Nanobody substitutions against a DUF1273 domain-containing protein

A phenylalanine in the target's C-terminal tail stands out at this site, where the starting nanobody surrounds it with side chains from CDR1, CDR2 and the framework. The target is a DUF1273 domain-containing protein from Oscillospiraceae, possibly just one domain of it. All structures and binding changes here are computed predictions, not laboratory observations.

Target sequence: MYPKKKMMIVGSHTIAEPDRRVKLMISKLCGEGWHILVGDHSGLDAALQEYLRDMHTDWVRVYTARPRPQHNLDGWPVRRPPREGRWGGAPRHLQNTLAMTAAADCGMVLWDGRSMGTYFVMASLIEQGKSVWVYLPDRGGAHTLRTPEDLEKLLRAYVFPK

Starting nanobody: QVQLAESGGGLVQAGGSLRLSCAASGRISGFVPMGWFRQAPGKERDFVAGIIMSSGSTYYADSVKGRFTITRDNYKNTLYLQMDSLKPEDTAVYYCKGTLYNFRTDEDEEVWGQGTLVTVSS

The predicted pose of the binder on its target:
């Protein structure tokens, strides 16, 4: 039996919804049997959940730092980091982020080129030897990151532009 | 609320050197990226040099590479820009910038200094 791969999808809080390119990528992943890991916040997370619900996607997991998820639009299984686990003592948001990056096999990241929260997600995945597909919708840029050097090149291009 | 204040600007002859300082009212280790930007009269603000505080990785605009050096002193909570081999085209107001990241709220806060004028005479 082929084990199913897990894609986490996250993005900068300034990005309110997935565009057509992101929706097409999500549809391909769902058609290939990927599990989608998604957050529970308003904005992008809720818009991603809306798209996944409208496609009748079953293979979704909602990650939350809260006792109950703020959004879970189709009643998908919920994952919560344990308070006393591996990252005990860290802020709950960070515990949730780390739990998502630990559970995922790779990441799809929608980035505004400025958000440091999104940078830390990319850095966490790369540190674990996992690939990241980074999409910057305002710039039309997409990048596959596999190494710390790939992440440094991304920072050079978007955080510290020529 | 952390604040940034630049100093060290002034008038210098072409080929000369200056060191700019950016003093923080709090710990600069709390910033993720920090950097220097400059704005010449009638132009947009341009990137000069940057540093990722956690890794110490440094980045430079092509126009200053090899002439300018960004450094930091976490004890003094100060970011520096050493400017050597200055040219008239380096004349600008220089700004210090940093981005604070709050792991509890997942919020960024950009902090800018007020600027310090550097004039390079021919």
């Amino acid at each position: 039996m082929y084990p199913k791969k897990k894609m986490m999808i996250v993005g900068s809080h300034t990005i309110a919804e997935p565009d057509r390119r992101v929706k097409l990528m999500i549809s391909k992943l769902c058609g290939e049997g990927w599990h989608i890991l998604v957050g529970d916040h308003s904005g992008l997370d809720a818009a991603l959940q809306e798209y996944l619900r409208d496609m009748h996607t079953d293979w979704v997991r909602v990650y939350t730092a809260r006792p109950r998820p703020q959004h879970n639009l189709d009643g998908w299984p919920v994952r919560r980091p344990p308070r006393e686990g591996r990252w005990g003592g860290a802020p709950r948001h960070l515990q949730n982020t780390l739990a998502m990056t630990a559970a995922a096999d790779c990441g799809m990241v929608l980035w505004d080129g400025r958000s440091m929260g999104t940078y830390f997600v990319m850095a966490s995945l790369i540190e674990q030897g996992k690939s990241v597909w980074v999409y910057l919708p305002d710039r039309g840029g997409a990048h596959t990151l596999r190494t710390p050097e790939d992440l440094e090149k991304l920072l050079r291009a978007y955080v510290f532009p020529k | 609320q952390v604040q940034l204040a630049e100093s060290g600007g002034g008038l210098v002859q072409a080929g000369g050197s200056l060191r700019l300082s950016c003093a923080a009212s709090g710990r600069i280790s709390g910033f993720v990226p920090m950097g220097w930007f400059r704005q010449a009269p009638g132009k947009e603000r341009d990137f000069v040099a940057g540093i990722i505080m956690s890794s110490g990785s440094t980045y430079y605009a092509d126009s200053v590479k090899g002439r300018f050096t960004i450094t930091r002193d976490n004890y003094k909570n100060t970011l520096y820009l050493q400017m050597d081999s200055l040219k008239p085209e380096d004349t600008a107001v220089y700004y210090c910038k940093g981005t604070l990241y709050n792991f509890r709220t997942d919020e960024d806060e950009e902090v800018w200094g007020q600027g310090t004028l550097v004039t390079v005479s021919s």

Besides enclosing target F160, the binder meets target E152, L155 and R156 with CDR2, while CDR3 covers the surface around target M116 and H93. Each mutant is built from and compared with the baseline, meaning the best design so far. Substituted positions always belong to the binder.

1. P to I at position 33, together with G to E at position 50, is expected to reduce affinity greatly. In the baseline, P33 in CDR1 rests against target M116, V159 and F160, and G50 in CDR2 just grazes target F160. The mutant cannot be placed reliably, so contacts do not show which substitution is responsible.

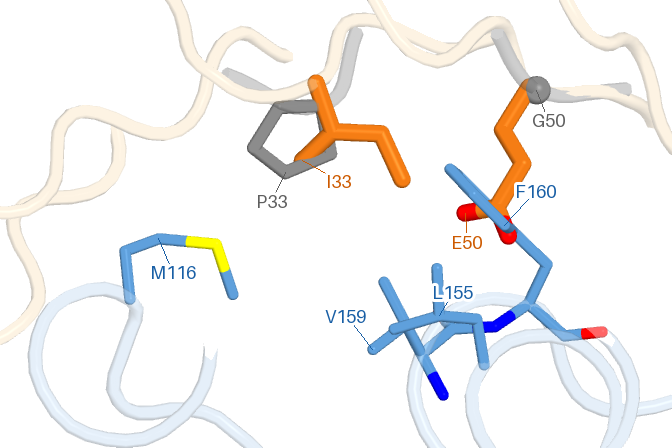
P to I at 33 and G to E at 50 are overlaid on the earlier pose near target M116, V159 and F160, with old side chains gray, new ones orange and target residues blue. Dashes in these pictures mark polar contacts in a single prediction; the text counts only contacts that most of the models share.

2. Y to G at position 59 lowers predicted affinity. This CDR2 tyrosine lies against target R156 and F160, whereas glycine keeps only a marginal contact with the latter. The likely cost is the loss of a broad ring that can cover both side chains.

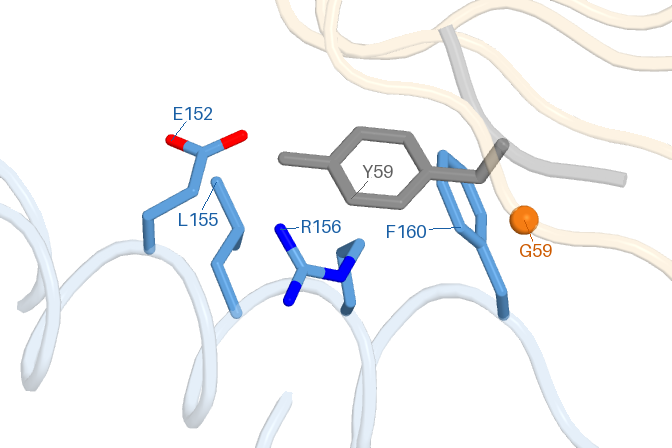
Y to G at 59 is shown with target R156 and F160.

3. On its own, P to I at position 33 is expected to reduce affinity. Isoleucine keeps the contacts with target V159 and F160 but loses M116. Binder I52 and S55 gain contacts with target E152, apparently too little to compensate.

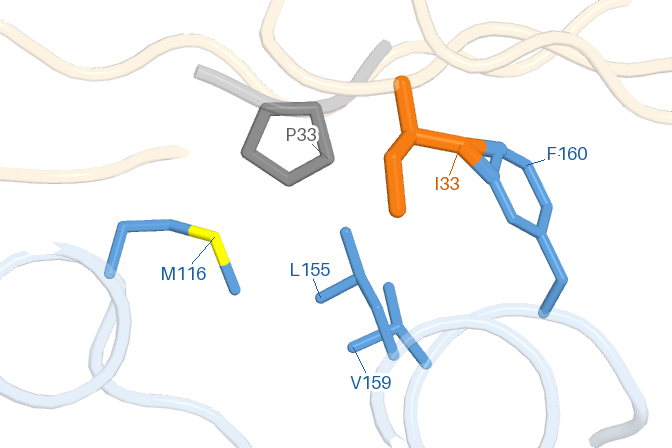
P to I at 33 appears beside target M116, V159 and F160.

4. Pairing P to I at position 33 with T to N at position 99 is expected to enhance affinity. In CDR3, asparagine sits against target M116, which threonine hardly reaches, and binder I33 now contacts target M116 as well as V159 and F160. Binder D108 gains a hydrogen bond to target S115, though V32 and Y101 leave target F120. Comparison with mutant 3 credits N99 in this setting, perhaps through a closer fit around the methionine. Both substitutions enter the baseline.

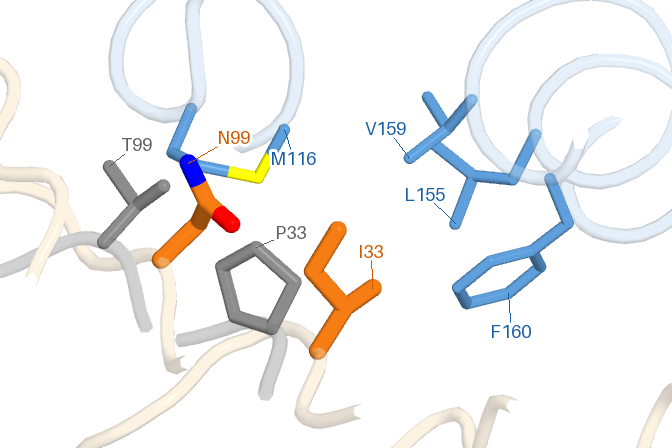
P to I at 33 and T to N at 99 are shown with target M116, V159 and F160.

5. With L to Y at position 100 and E to W at position 110, expected affinity falls sharply. Tyrosine loses the leucine's faint contact with target M116. Tryptophan gives up a salt bridge to target R114 and lies against target V159 and F160 as the binder shifts. The two bulky rings may displace CDR3, but their effects cannot be separated.

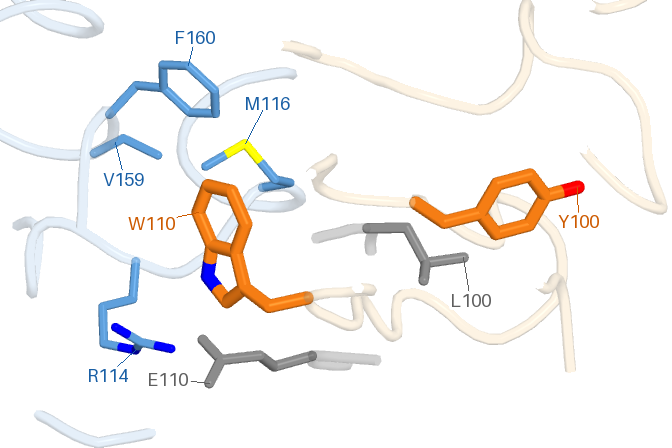
L to Y at 100 and E to W at 110 appear with target R114, M116, V159 and F160.

6. V to R at position 32 plus Y to K at position 59 is expected to reduce affinity severely. The CDR1 arginine keeps target M116 but loses Y119, and the lysine keeps target F160 but loses R156. Plausibly, the first charge suits a nonpolar patch poorly and the second is repelled by the target arginine.

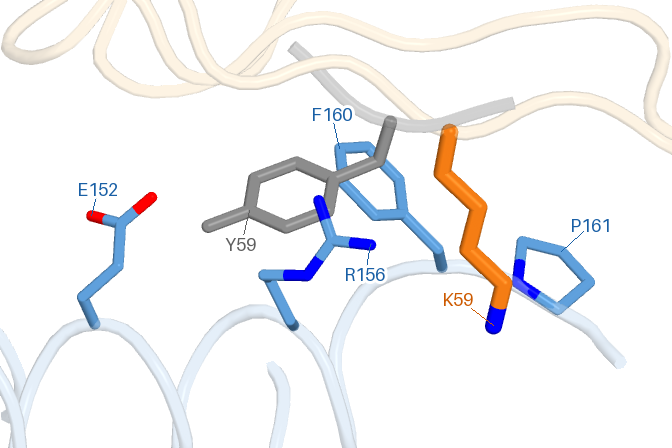
Y to K at 59 is drawn near target R156 and F160.

7. D to N at position 108 leaves predicted affinity about the same. The CDR3 aspartate hydrogen-bonds to target S115 and the backbone of M116 and G117. Of these bonds, asparagine retains only the one to M116. The binder shifts and gains contacts with target L155 and K162, which may offset the losses. The baseline keeps D108.

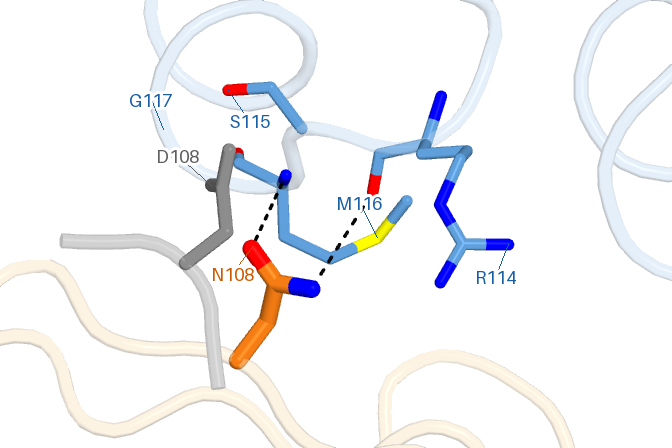
D to N at 108 is shown beside target S115, M116 and G117.

8. Substituting D to H at position 106 is expected to reduce affinity. Either CDR3 side chain rests against target H93. Neighboring contacts rearrange and binder E110 loses its salt bridge to target R114, but the contacts give no clear cause.

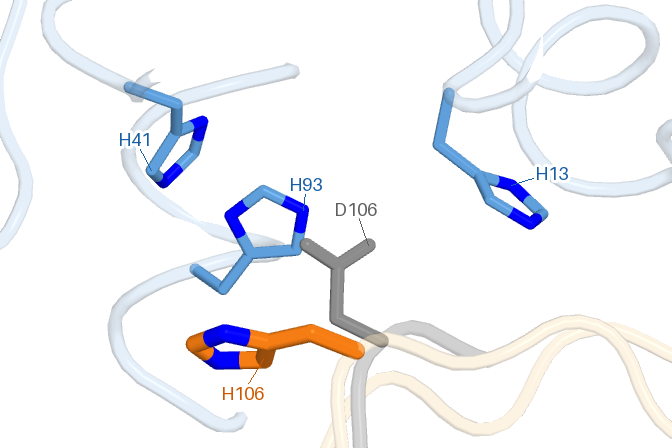
D to H at 106 appears with target H13, H41 and H93.

9. For F to I at position 103, expected affinity is essentially unchanged. This CDR3 residue keeps its backbone hydrogen bond to target H93 and its contact with L94, but no longer reaches F120. The salt bridge from binder E110 to target R114 also disappears, suggesting that neither lost contact is essential. F103 stays in the baseline.

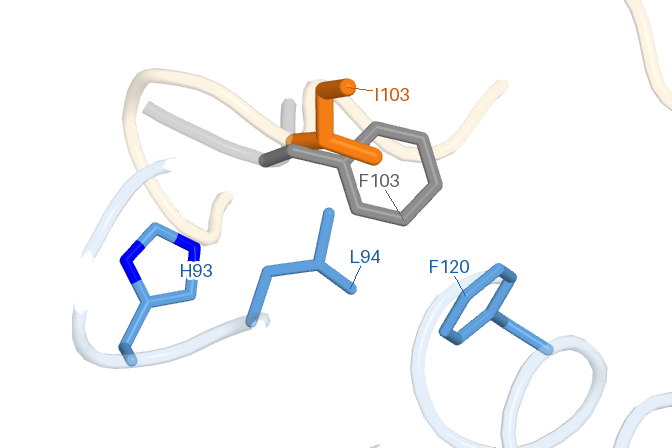
F to I at 103 is drawn with target H93, L94 and F120.

10. S to D at position 55 with L to V at position 100 brings a large predicted loss of affinity. In the baseline, S55 in CDR2 hydrogen-bonds to target E152, and L100 brushes target M116. No dependable pose emerges for the mutant. Repulsion between the aspartate and target E152 is plausible, although the valine may contribute.

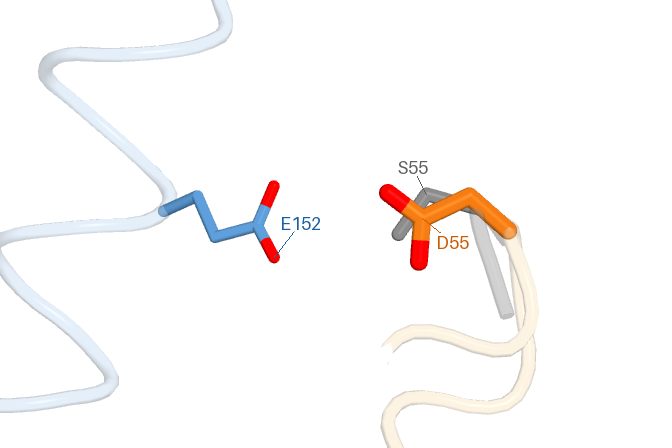
S to D at 55 is shown next to target E152.

11. Together, N to H at position 99 and Y to L at position 101 are expected to reduce affinity greatly. Both CDR3 positions still touch target M116, with histidine adding target V159 and leucine trading target G117 for F120. The binder moves, and its D106 and D108 lose their respective contact with target H93 and hydrogen bond to target S115. The new contacts seem to come at the expense of the loop's overall fit.

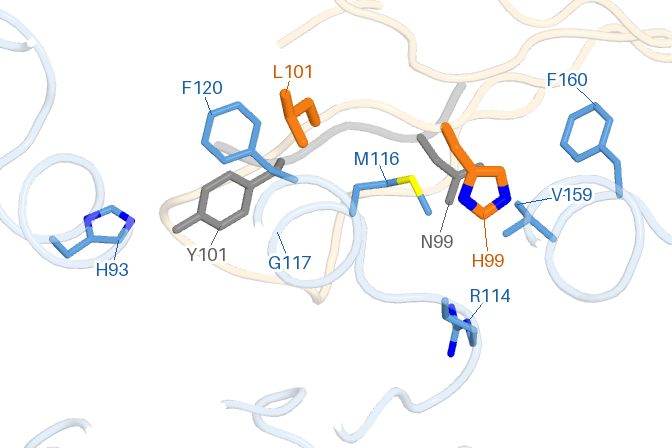
N to H at 99 and Y to L at 101 appear among target M116, G117, F120 and V159.

12. S to T at position 57 and L to I at position 100 jointly reduce expected affinity. The CDR2 threonine preserves the hydrogen bond to target E152, and isoleucine, like leucine, only skims target M116. The contacts do not explain the decline.

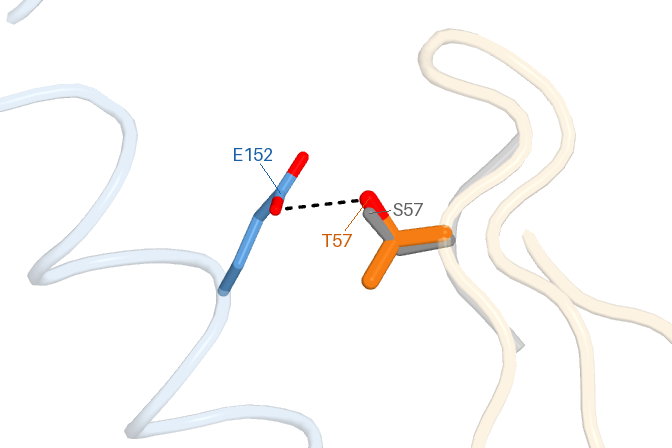
S to T at 57 is drawn beside target E152.

13. After I to R at position 33 and F to K at position 103, predicted affinity drops steeply. No reliable complex is obtained. The original side chains cover nonpolar surfaces, I33 on target M116, V159 and F160, and F103 on target L94 and F120. Burying charges there is probably costly.

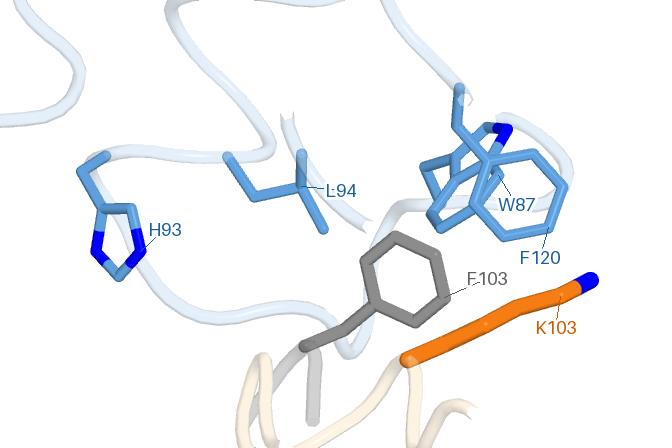
F to K at 103 is shown with target W87, H93, L94 and F120.

14. I to W at position 33 combined with Y to D at position 59 is expected to reduce affinity drastically. The mutant's placement is uncertain. Tryptophan may be too large for the isoleucine's space beside target M116, V159 and F160, while aspartate removes the ring that covers target R156 and F160.

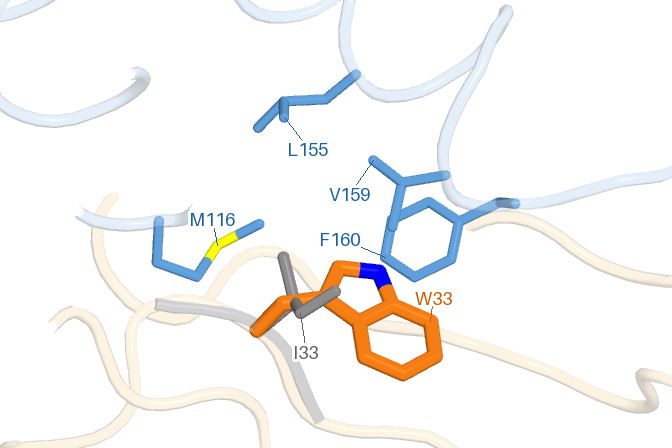
I to W at 33 is overlaid on the earlier pose near target M116, V159 and F160.

15. L to K at position 100 combined with Y to H at position 101 is expected to enhance affinity. Lysine remains at the fringe of target M116, and histidine meets target M116 and G117 as tyrosine does. Nearby, binder F103 exchanges its backbone hydrogen bond to target H93 for packing against target P91 and H93, and binder D106 gains a hydrogen bond to target H41. The more polar pair may help CDR3 settle, but neither substitution can be credited alone. Both join the baseline.

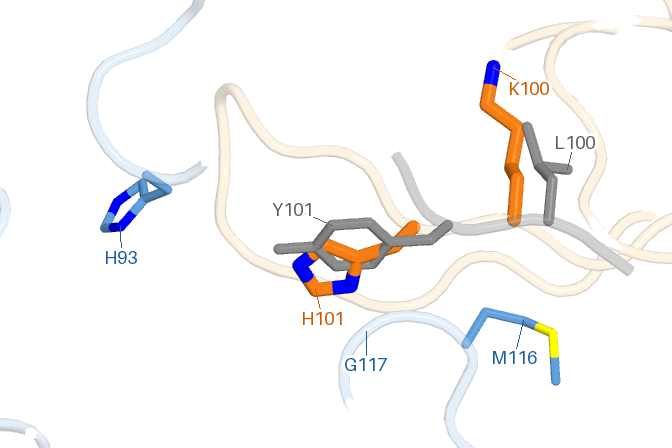
L to K at 100 and Y to H at 101 appear with target H93, M116 and G117.

16. G to E at position 50 enhances predicted affinity. Where glycine scarcely reaches target F160, glutamate lies against the ring and forms a salt bridge with target K162. Binder F37 gains contact with target F160 and binder F47 with target K162, while I33 leaves target M116 and I52 leaves target F160. Glutamate seems to suit the tail by offering carbon to the ring and charge to the lysine. It is carried forward, and the contrast with mutant 1 suggests that its value depends on the surrounding sequence.

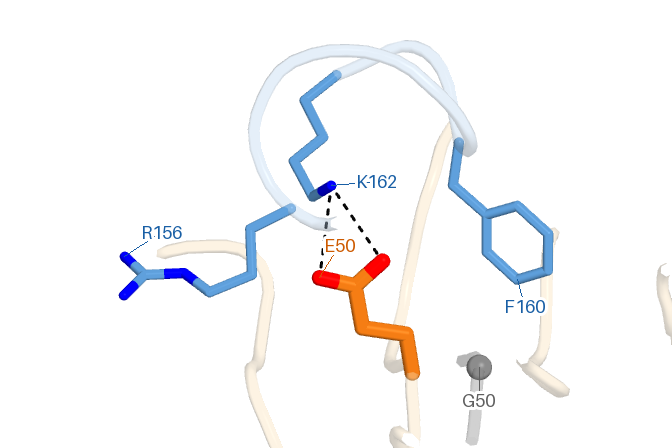
G to E at 50 is shown with target R156, F160 and K162.

17. N to I at position 99 is expected to reduce affinity greatly. Asparagine sits against target M116, but the isoleucine mutant has no trustworthy pose. Like the original threonine, isoleucine branches close to the backbone, which may fit poorly here despite the nonpolar neighbor.

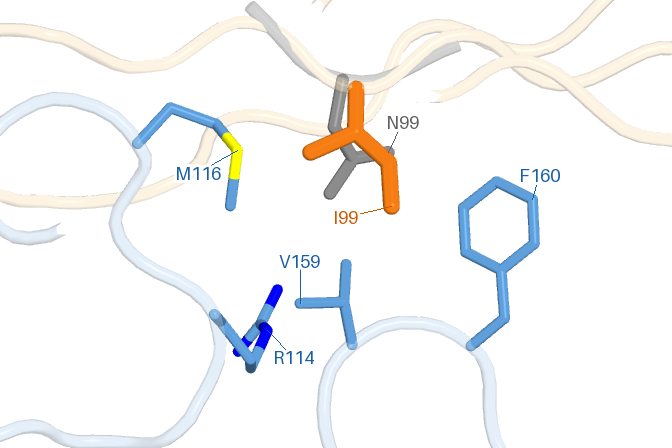
N to I at 99 is overlaid on the earlier pose near target R114, M116, V159 and F160.

18. With K to N at position 97, a large reduction in affinity is expected. The lysine at the base of CDR3 lies against target F160, and the mutant cannot be positioned with confidence. Asparagine may be too short to replace that contact, or may support the loop less well.

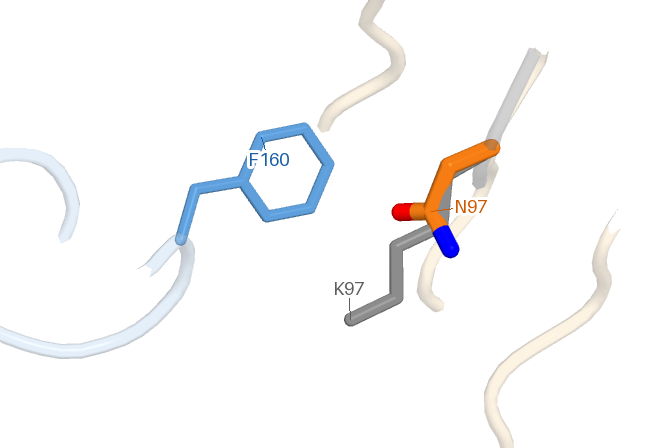
K to N at 97 is overlaid on the earlier pose beside target F160.

The best design overall is mutant 16, which carries P to I at position 33, G to E at position 50, T to N at position 99, L to K at position 100 and Y to H at position 101. Its interface is modelled with confidence, and its expected affinity is far above that of the start.

Final nanobody: QVQLAESGGGLVQAGGSLRLSCAASGRISGFVIMGWFRQAPGKERDFVAEIIMSSGSTYYADSVKGRFTITRDNYKNTLYLQMDSLKPEDTAVYYCKGNKHNFRTDEDEEVWGQGTLVTVSS

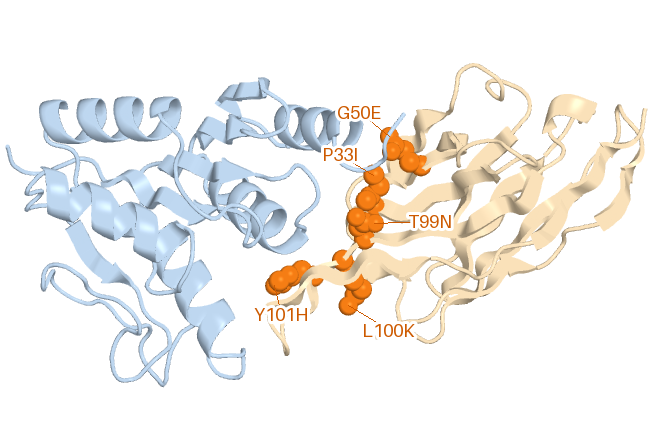
The whole final complex shows the target in pale blue, the binder in pale orange and side chains that differ from the start as orange spheres.

The predictions favor a binder that surrounds target F160 with nonpolar surface, supplied here by I33, F37, F47 and the carbon chains of E50 and K97. Binder E50 also pairs with target K162. The choices depend on one another, as I33 is unfavorable alone and E50 helps only in the design with the altered CDR3. Along the neighboring target helix, the favored design keeps an aromatic at position 59 against target R156 and small hydroxyl side chains at 55 and 57 facing target E152.

Around target M116, the predictions favor a compact nonpolar residue at binder position 32, asparagine at 99, and lysine with histidine at 100 and 101. Aspartate is preferred to histidine at 106, while 103 accepts phenylalanine or isoleucine and 108 accepts aspartate or asparagine. They argue against removing the ring at 59, shortening 97 to asparagine or placing isoleucine at 99. On the less certain evidence of paired substitutions, they also disfavor positive charge at 32, 33 or 103, an acid at 55, and tryptophan at 33 or 110.